A binder for this site on a Mov34/MPN/PAD-1 family protein from Alphaproteobacteria has a mixed chemical problem to solve. Aromatic and aliphatic side chains, spread over helices, strands and loops, offer nonpolar surface to cover. Among them lie polar side chains and backbone groups, which need hydrogen-bond partners if the binder displaces their water.

The target sequence is: MTTFGDEASGRRLVLPPPALAHFARFRQLRCWHREAGGQLFSRLAGPDISIDRVTGPRRSDRRGRHSYVPDRIAEQREIQDLYAEGLHFVGDWHTHPEPRPSPSMTDVASIEDCVRRSGWTAYGFFLVIVGTEPAPNGLYVSFHNGTVSRRLHPEVQHQVPELAAPNSSVRSITPS

The starting design, a 70-residue minibinder, is: GGGWIYNYEEMSIKQLARFVNSVSPELLNEDFLKKKLELLNKKEPESEEDKKILKKLKKRVKKILKKKQQ

Predicted complex (target, then binder):
Amino acid sequence: MTTFGDEASGRRLVLPPPALAHFARFRQLRCWHREAGGQLFSRLAGPDISIDRVTGPRRSDRRGRHSYVPDRIAEQREIQDLYAEGLHFVGDWHTHPEPRPSPSMTDVASIEDCVRRSGWTAYGFFLVIVGTEPAPNGLYVSFHNGTVSRRLHPEVQHQVPELAAPNSSVRSITPS
Amino acid sequence: GGGWIYNYEEMSIKQLARFVNSVSPELLNEDFLKKKLELLNKKEPESEEDKKILKKLKKRVKKILKKKQQ
């Protein structure tokens, strides 16, 4: 389980093991691997936002080595179907072939368009970019709500080695 | 263009209630709640069931909004 936080908003994004496994499956570890992407869903049932479902890529998506163009009709149907299951669309993800990615201008424009098309910025949306390095270092996470665009950073859990002085910050994440 | 993600203005009263009732109140910000209440005030219920749902939904949104303004 990996958590990303934003001190200014108190907003936390929780990536449970199934979500992390989905991202890891599609890392562009080889030069012939195509970009992958999809959508992020949450039940929005707690104070933290947990990614309870990750989707994509779909066979109908257009994927190249340096491009990912999702099937927008399939995406909208997916949003409607999962909403019936109690899952809310909260953002998207895609892969980059570099170890620790940064968003392109196109990536920023895409998530900002997503915010605009939703009509309102109730929670905003999350962008997750998956690099080749394992999570959390290989993930870029940001939050966007039409007014704020802010990178989130991984929250550190420490395991103090037995031979080291015990200074532990185990489960020290408590913003609200 | 046509395929928007959520069109709250076109959602039915039942769909709006489902959205608001399923989301933890801590995740609903003040500006969203104000805009949601404005939308709800414009809705014209077509059935007695929808009228009851709309009334309860307005009351819930106002309660959450008031709590956040404290």

All structures here are computed, and every outcome rests on how a structure prediction model scores the interface, with no experiment to confirm it.

At the start, the binder's N-terminal loop places I5 and Y6 against the target's I79 and F89. From the first helix, binder F19 meets target Y83 and H88. The next loop runs past target L44, and the second helix joins binder Y8 around target W120. In each round, a script makes one or more swaps in the template, meaning the best design so far. Swaps always name binder positions.

## Round 1: W4Y

With W4Y, in the N-terminal loop, the design comes out ahead in the prediction. Tyrosine lies against the target's R117 just as tryptophan does, and the neighbouring binder residue I5 gains a backbone-to-backbone hydrogen bond with that arginine. The smaller ring may let the two main chains approach more closely. Y4 enters the template.

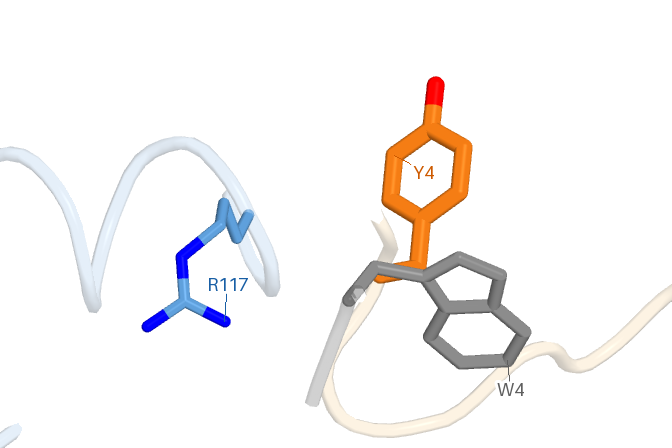
W4Y beside target R117, with the old side chain in gray, the new one in orange and the target in blue. The close-ups each come from a single predicted structure, whose polar contacts are dashed; the discussion ignores those that don't recur across predictions.

## Round 2: I5F

Swapping the next residue, I5F, makes a poorer predicted binder. Isoleucine nestles among the target's I79, F89, C114, R117 and S118 while its backbone hydrogen-bonds to Q76 and R117. Phenylalanine only grazes Q76 and S118, and binder Y6 loses its hydrogen bond to the target F89 backbone. The recess probably fits a compact, branched side chain better than a long, flat ring. I5 stays.

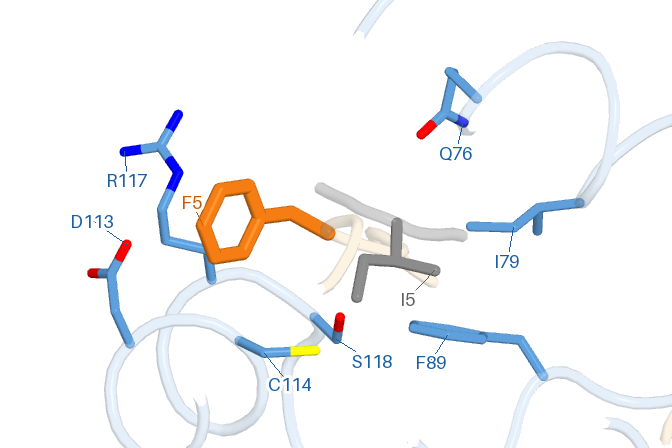
I5F with target Q76, I79, F89, C114, R117 and S118.

## Round 3: L27H

Predicted affinity falls with L27H, in the loop between the first two helices. Leucine rests on the target's L44, I49 and R11, whereas the model cannot place the histidine variant with confidence. A polar imidazole is plausibly a poor match for this largely aliphatic patch. The template keeps L27.

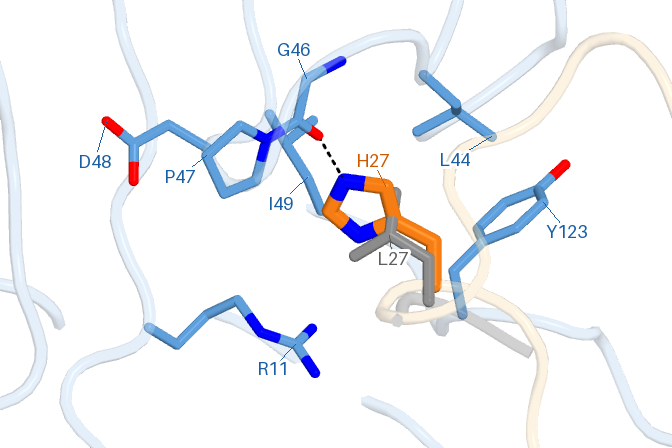
L27H near target R11, L44, P47 and I49.

## Round 4: L28T

L28T, one step along the loop, is far inferior by the score. Leucine contacts the target's A122, and with threonine no reliable binding geometry emerges. That small contact hardly explains so large a loss. Threonine, shorter, more polar and branched close to the backbone, may disturb the shape of the loop itself. The swap is dropped.

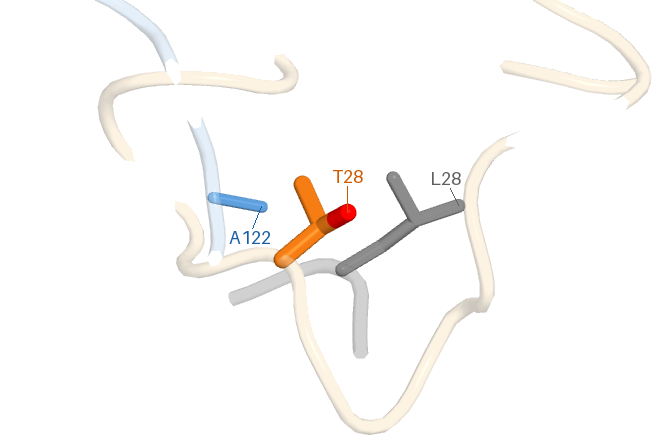
L28T next to target A122.

## Round 5: K35W

K35W, in the second helix, leaves predicted affinity essentially unchanged. Although K35 touches the target's W120 in the starting model, neither lysine nor tryptophan holds a steady contact in this comparison. Elsewhere, binder L27 reaches target P47, while binder F19 loses a hydrogen bond to target Y83. A large ring seems to add little without a surface to settle on, and K35 remains.

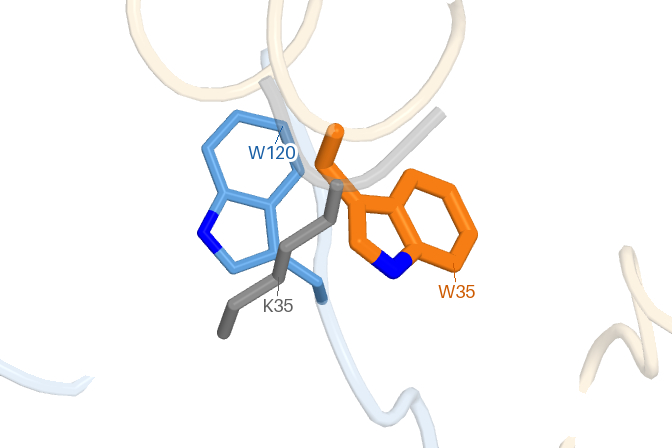
K35W in the vicinity of target W120.

## Round 6: N29D

The loop swap N29D comes out behind in the prediction. Asparagine brushes the target's T121 and A122, and aspartate brushes only A122. Despite some new contacts elsewhere, binder I5 loses its hydrogen bonds to target Q76 and R117, and binder F19 loses its bond to Y83. A carboxylate with no evident partner may be costly here, though the link to those distant losses is unclear. The template retains N29.

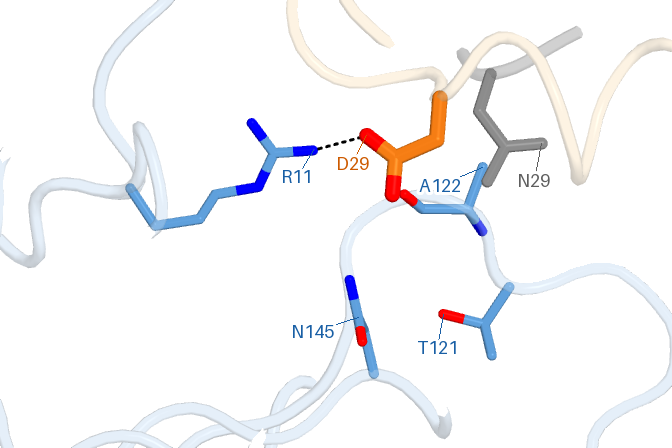
N29D with target T121, A122 and N145.

## Round 7: R18V

R18V, in the first helix, gives a better predicted binder. Arginine makes only glancing contact with the target's Y83 and A84, whereas valine sits against Y83. Binder F19 also picks up target Y123, and binder E26 and L27 reach target P47. A short nonpolar group likely covers the tyrosine more effectively than a flexible, charged chain. V18 is carried forward.

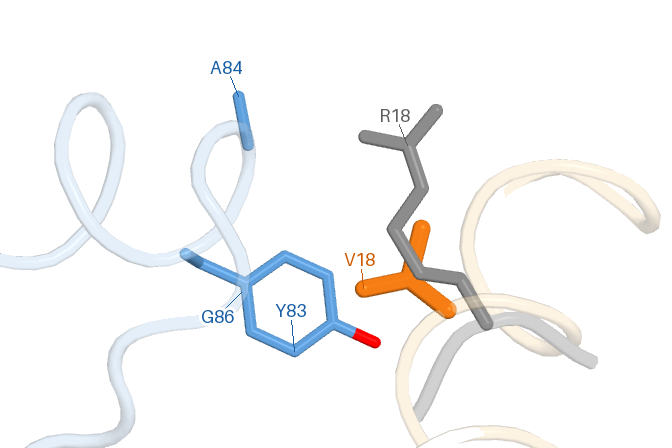
R18V beside target Y83 and A84.

## Round 8: L28F+N29M

With L28F+N29M, predicted affinity falls sharply. Both original loop residues merely skim the target's A122. Locally the replacements do more, with F28 against A122 and M29 against target Y123. However, the binder shifts as a whole: its I5 loses target F89 and R117, and its Y6 loses Y83. The local gains appear to come at the expense of the N-terminal contacts. Neither swap is kept from this round.

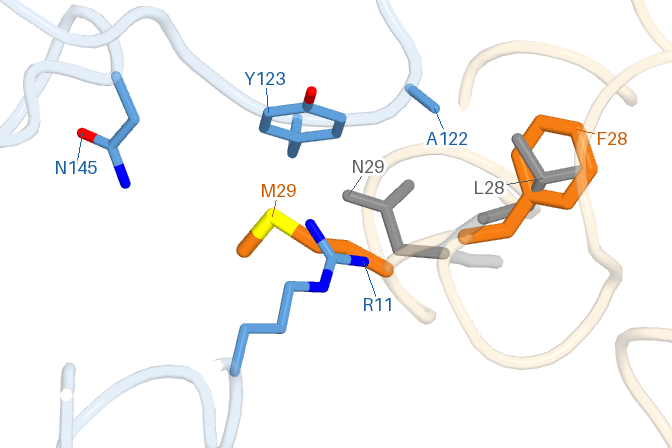
L28F+N29M with target A122, Y123 and N145.

## Round 9: Y4M+K36F

The pair Y4M+K36F is superior by the score. In the N-terminal loop, methionine keeps the contact with target R117 and adds S118. In the second helix, phenylalanine takes over from lysine against target W120, while binder F19 gives up target Y123. A flexible methionine may follow the surface more closely, and a phenyl ring is a natural partner for an indole, but the two effects cannot be separated. Both swaps join the template.

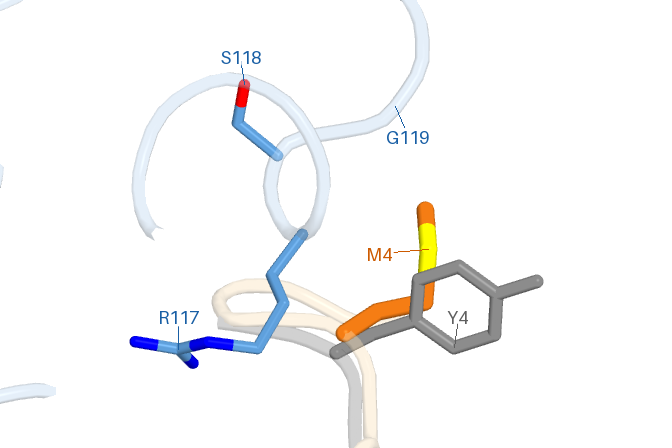
Y4M with target R117, S118 and G119.

## Round 10: G2F

G2F, near the binder's N-terminus, finishes about level in the prediction. Glycine has a marginal contact with target R117, and phenylalanine finds no lasting partner. The chain end is probably too mobile to hold a ring in place. G2 is retained.

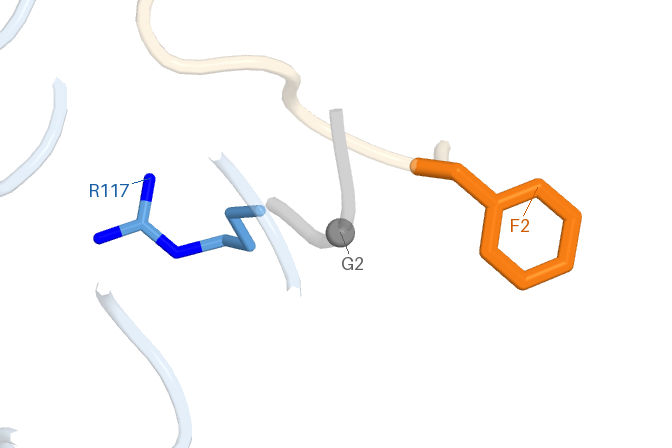
G2F near target R117.

## Round 11: Y8F+L27M

Two conservative loop swaps, Y8F+L27M, yield a much poorer predicted binder. F8 still lies on the target's W120, and M27 meets the same target residues as leucine: L44, P47 and I49. Binder Y6 loses its side-chain contact with target F89, and binder E26 loses P47, but these changes scarcely account for the drop. The missing hydroxyl, the loss of leucine's branched shape, or both could be responsible. The template is unchanged.

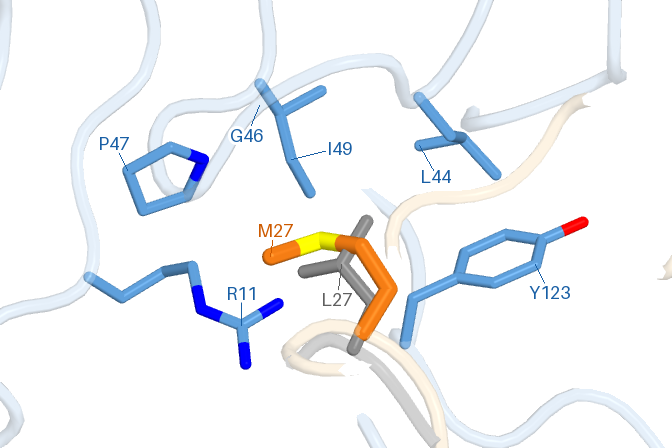
L27M among target L44, P47 and I49.

## Round 12: L28F+N29M

L28F+N29M returns, now on the template carrying M4 and F36, and predicted affinity rises. F28 only brushes target A122, where leucine has no steady contact. M29 goes well beyond asparagine's light touch, forming a backbone-to-backbone hydrogen bond with A122 and lying against the target's A122, Y123, F143 and N145. Binder M4 gains a hydrogen bond to target Q76 and binder E9 reaches W120, although I5 and Y6 lose side-chain contacts with target R117 and F89, respectively.

The contacts point to methionine filling a largely nonpolar hollow, but neither swap is tested alone. The template differs from that of round 8 only by Y4M+K36F, which may help the binder accommodate the bulkier loop. A swap's predicted value can thus depend on the rest of the sequence. F28 and M29 are adopted.

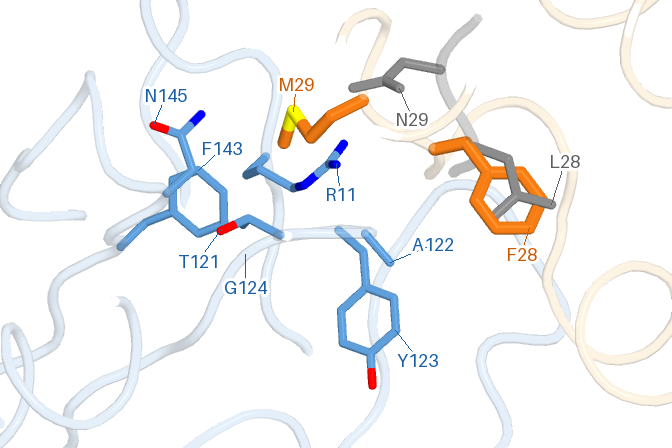
L28F+N29M with target A122, Y123, F143 and N145.

## Round 13: Y8N+L39Y

Y8N+L39Y comes out far behind in the prediction. In the template, Y8 from the N-terminal loop and L39 from the second helix both press on the target's W120. After the swaps, the model finds no dependable placement. Asparagine removes an aromatic surface and tyrosine may crowd the space that leucine fills, so either could disrupt the cluster. Both are discarded.

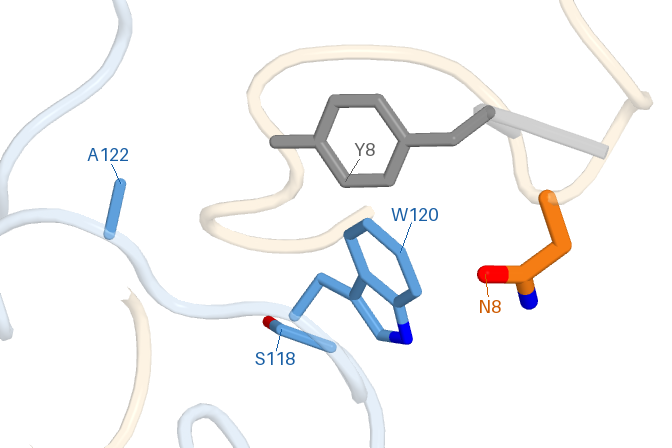
Y8N with target S118, W120 and A122.

## Round 14: Y8H

On its own, Y8H is markedly inferior by the score. Histidine still contacts the target's W120, and a few contacts appear elsewhere, but binder I5 loses target F125 and its hydrogen bond to Q76, and binder F19 loses target H88. Tyrosine may help position the N-terminal loop in a way that the smaller ring cannot. This fits rounds 11 and 13, though only this round isolates position 8. Y8 stays.

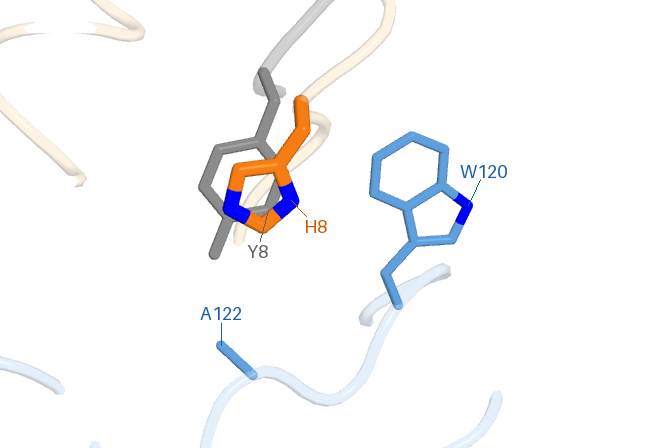
Y8H beside target W120 and A122.

## Round 15: F32Q

Predicted affinity falls steeply with F32Q, in the second helix. Glutamine touches the same target residues as phenylalanine, W120, T121 and A122, and even adds a hydrogen bond to the T121 backbone. The binder's N-terminal loop regains some contacts, while its M29 loses target N145. The likely lesson is that a hydrogen bond, formed in competition with water, does not repay the loss of a broad nonpolar ring beside W120. The template keeps F32.

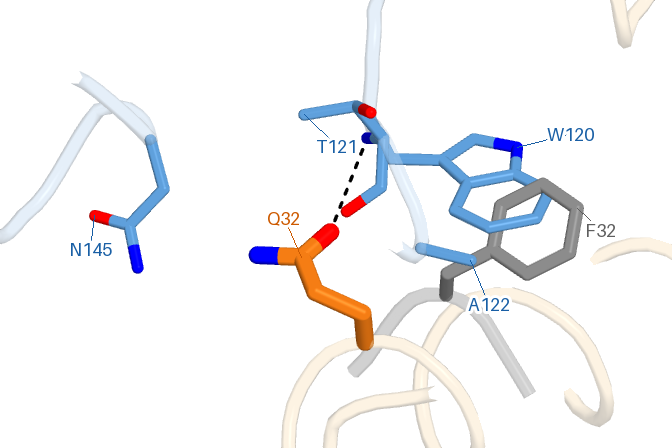
F32Q against target W120, T121 and A122.

## Round 16: E26P

The loop swap E26P makes no appreciable difference to the prediction. Glutamate grazes the target's R11 and P47, and proline grazes just R11. Binder S24 gains a hydrogen bond to the target G46 backbone and binder F19 reaches A122, while binder E9 and V23 lose target W120 and H88, respectively. These changes may roughly cancel, and E26 remains.

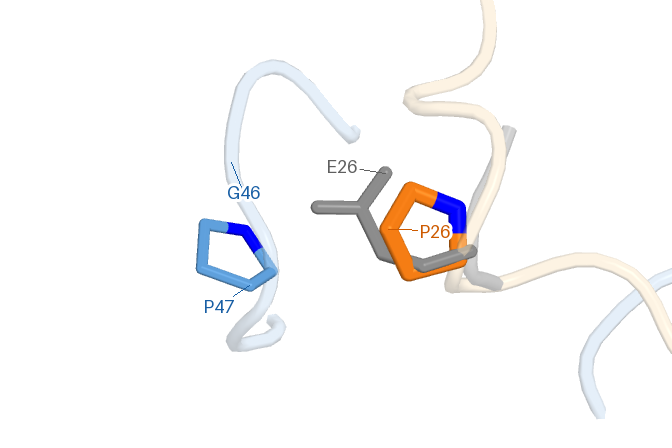
E26P near target G46 and P47.

## The resulting design

The best design overall is the template from round 12, which differs from the start by W4M+R18V+L28F+N29M+K36F. It is a far better predicted binder than the starting design, and its interface is modelled with confidence.

Its sequence is: GGGMIYNYEEMSIKQLAVFVNSVSPELFMEDFLKKFLELLNKKEPESEEDKKILKKLKKRVKKILKKKQQ

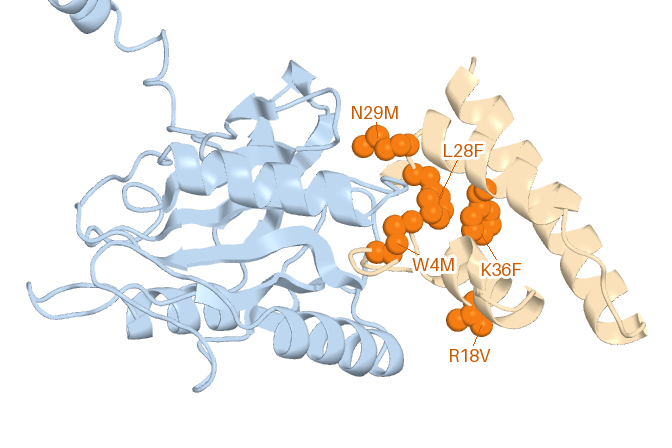
The final complex, with the target in pale blue, the binder in pale orange and the side chains that differ from the start as orange spheres.

## What this target wants

The predictions favor a compact, branched side chain at binder position 5, where isoleucine fits among target I79, F89 and F125 and its backbone bonds to Q76 and R117. Beside it, Y6 covers target I79 and Y83 and hydrogen-bonds to the F89 backbone. At position 4, tyrosine is preferred to tryptophan, and methionine does well when introduced with F36.

Around target W120, the predictions favor aromatic and nonpolar cover from binder Y8, F32, F36 and L39, with the clearest evidence for tyrosine at 8 and phenylalanine at 32. Near target Y83, valine is preferred to arginine at binder position 18, while binder F19 and S22, both untested, engage target H88.

In the binder's middle loop, S24 pairs its backbone with target L44, and leucine at 27 suits target L44, P47 and I49. Binder M29 reaches target Y123 and F143, but the F28 and M29 pair is favored only with M4 and F36 present.

The swaps to avoid, by these predictions, are phenylalanine at 5, histidine at 8 or 27, threonine at 28, aspartate at 29 and glutamine at 32. Large rings at 2 or 35 and proline at 26 bring no expected benefit. Overall, the predictions favor well-fitted nonpolar side chains that preserve the binder's backbone hydrogen bonds to the target.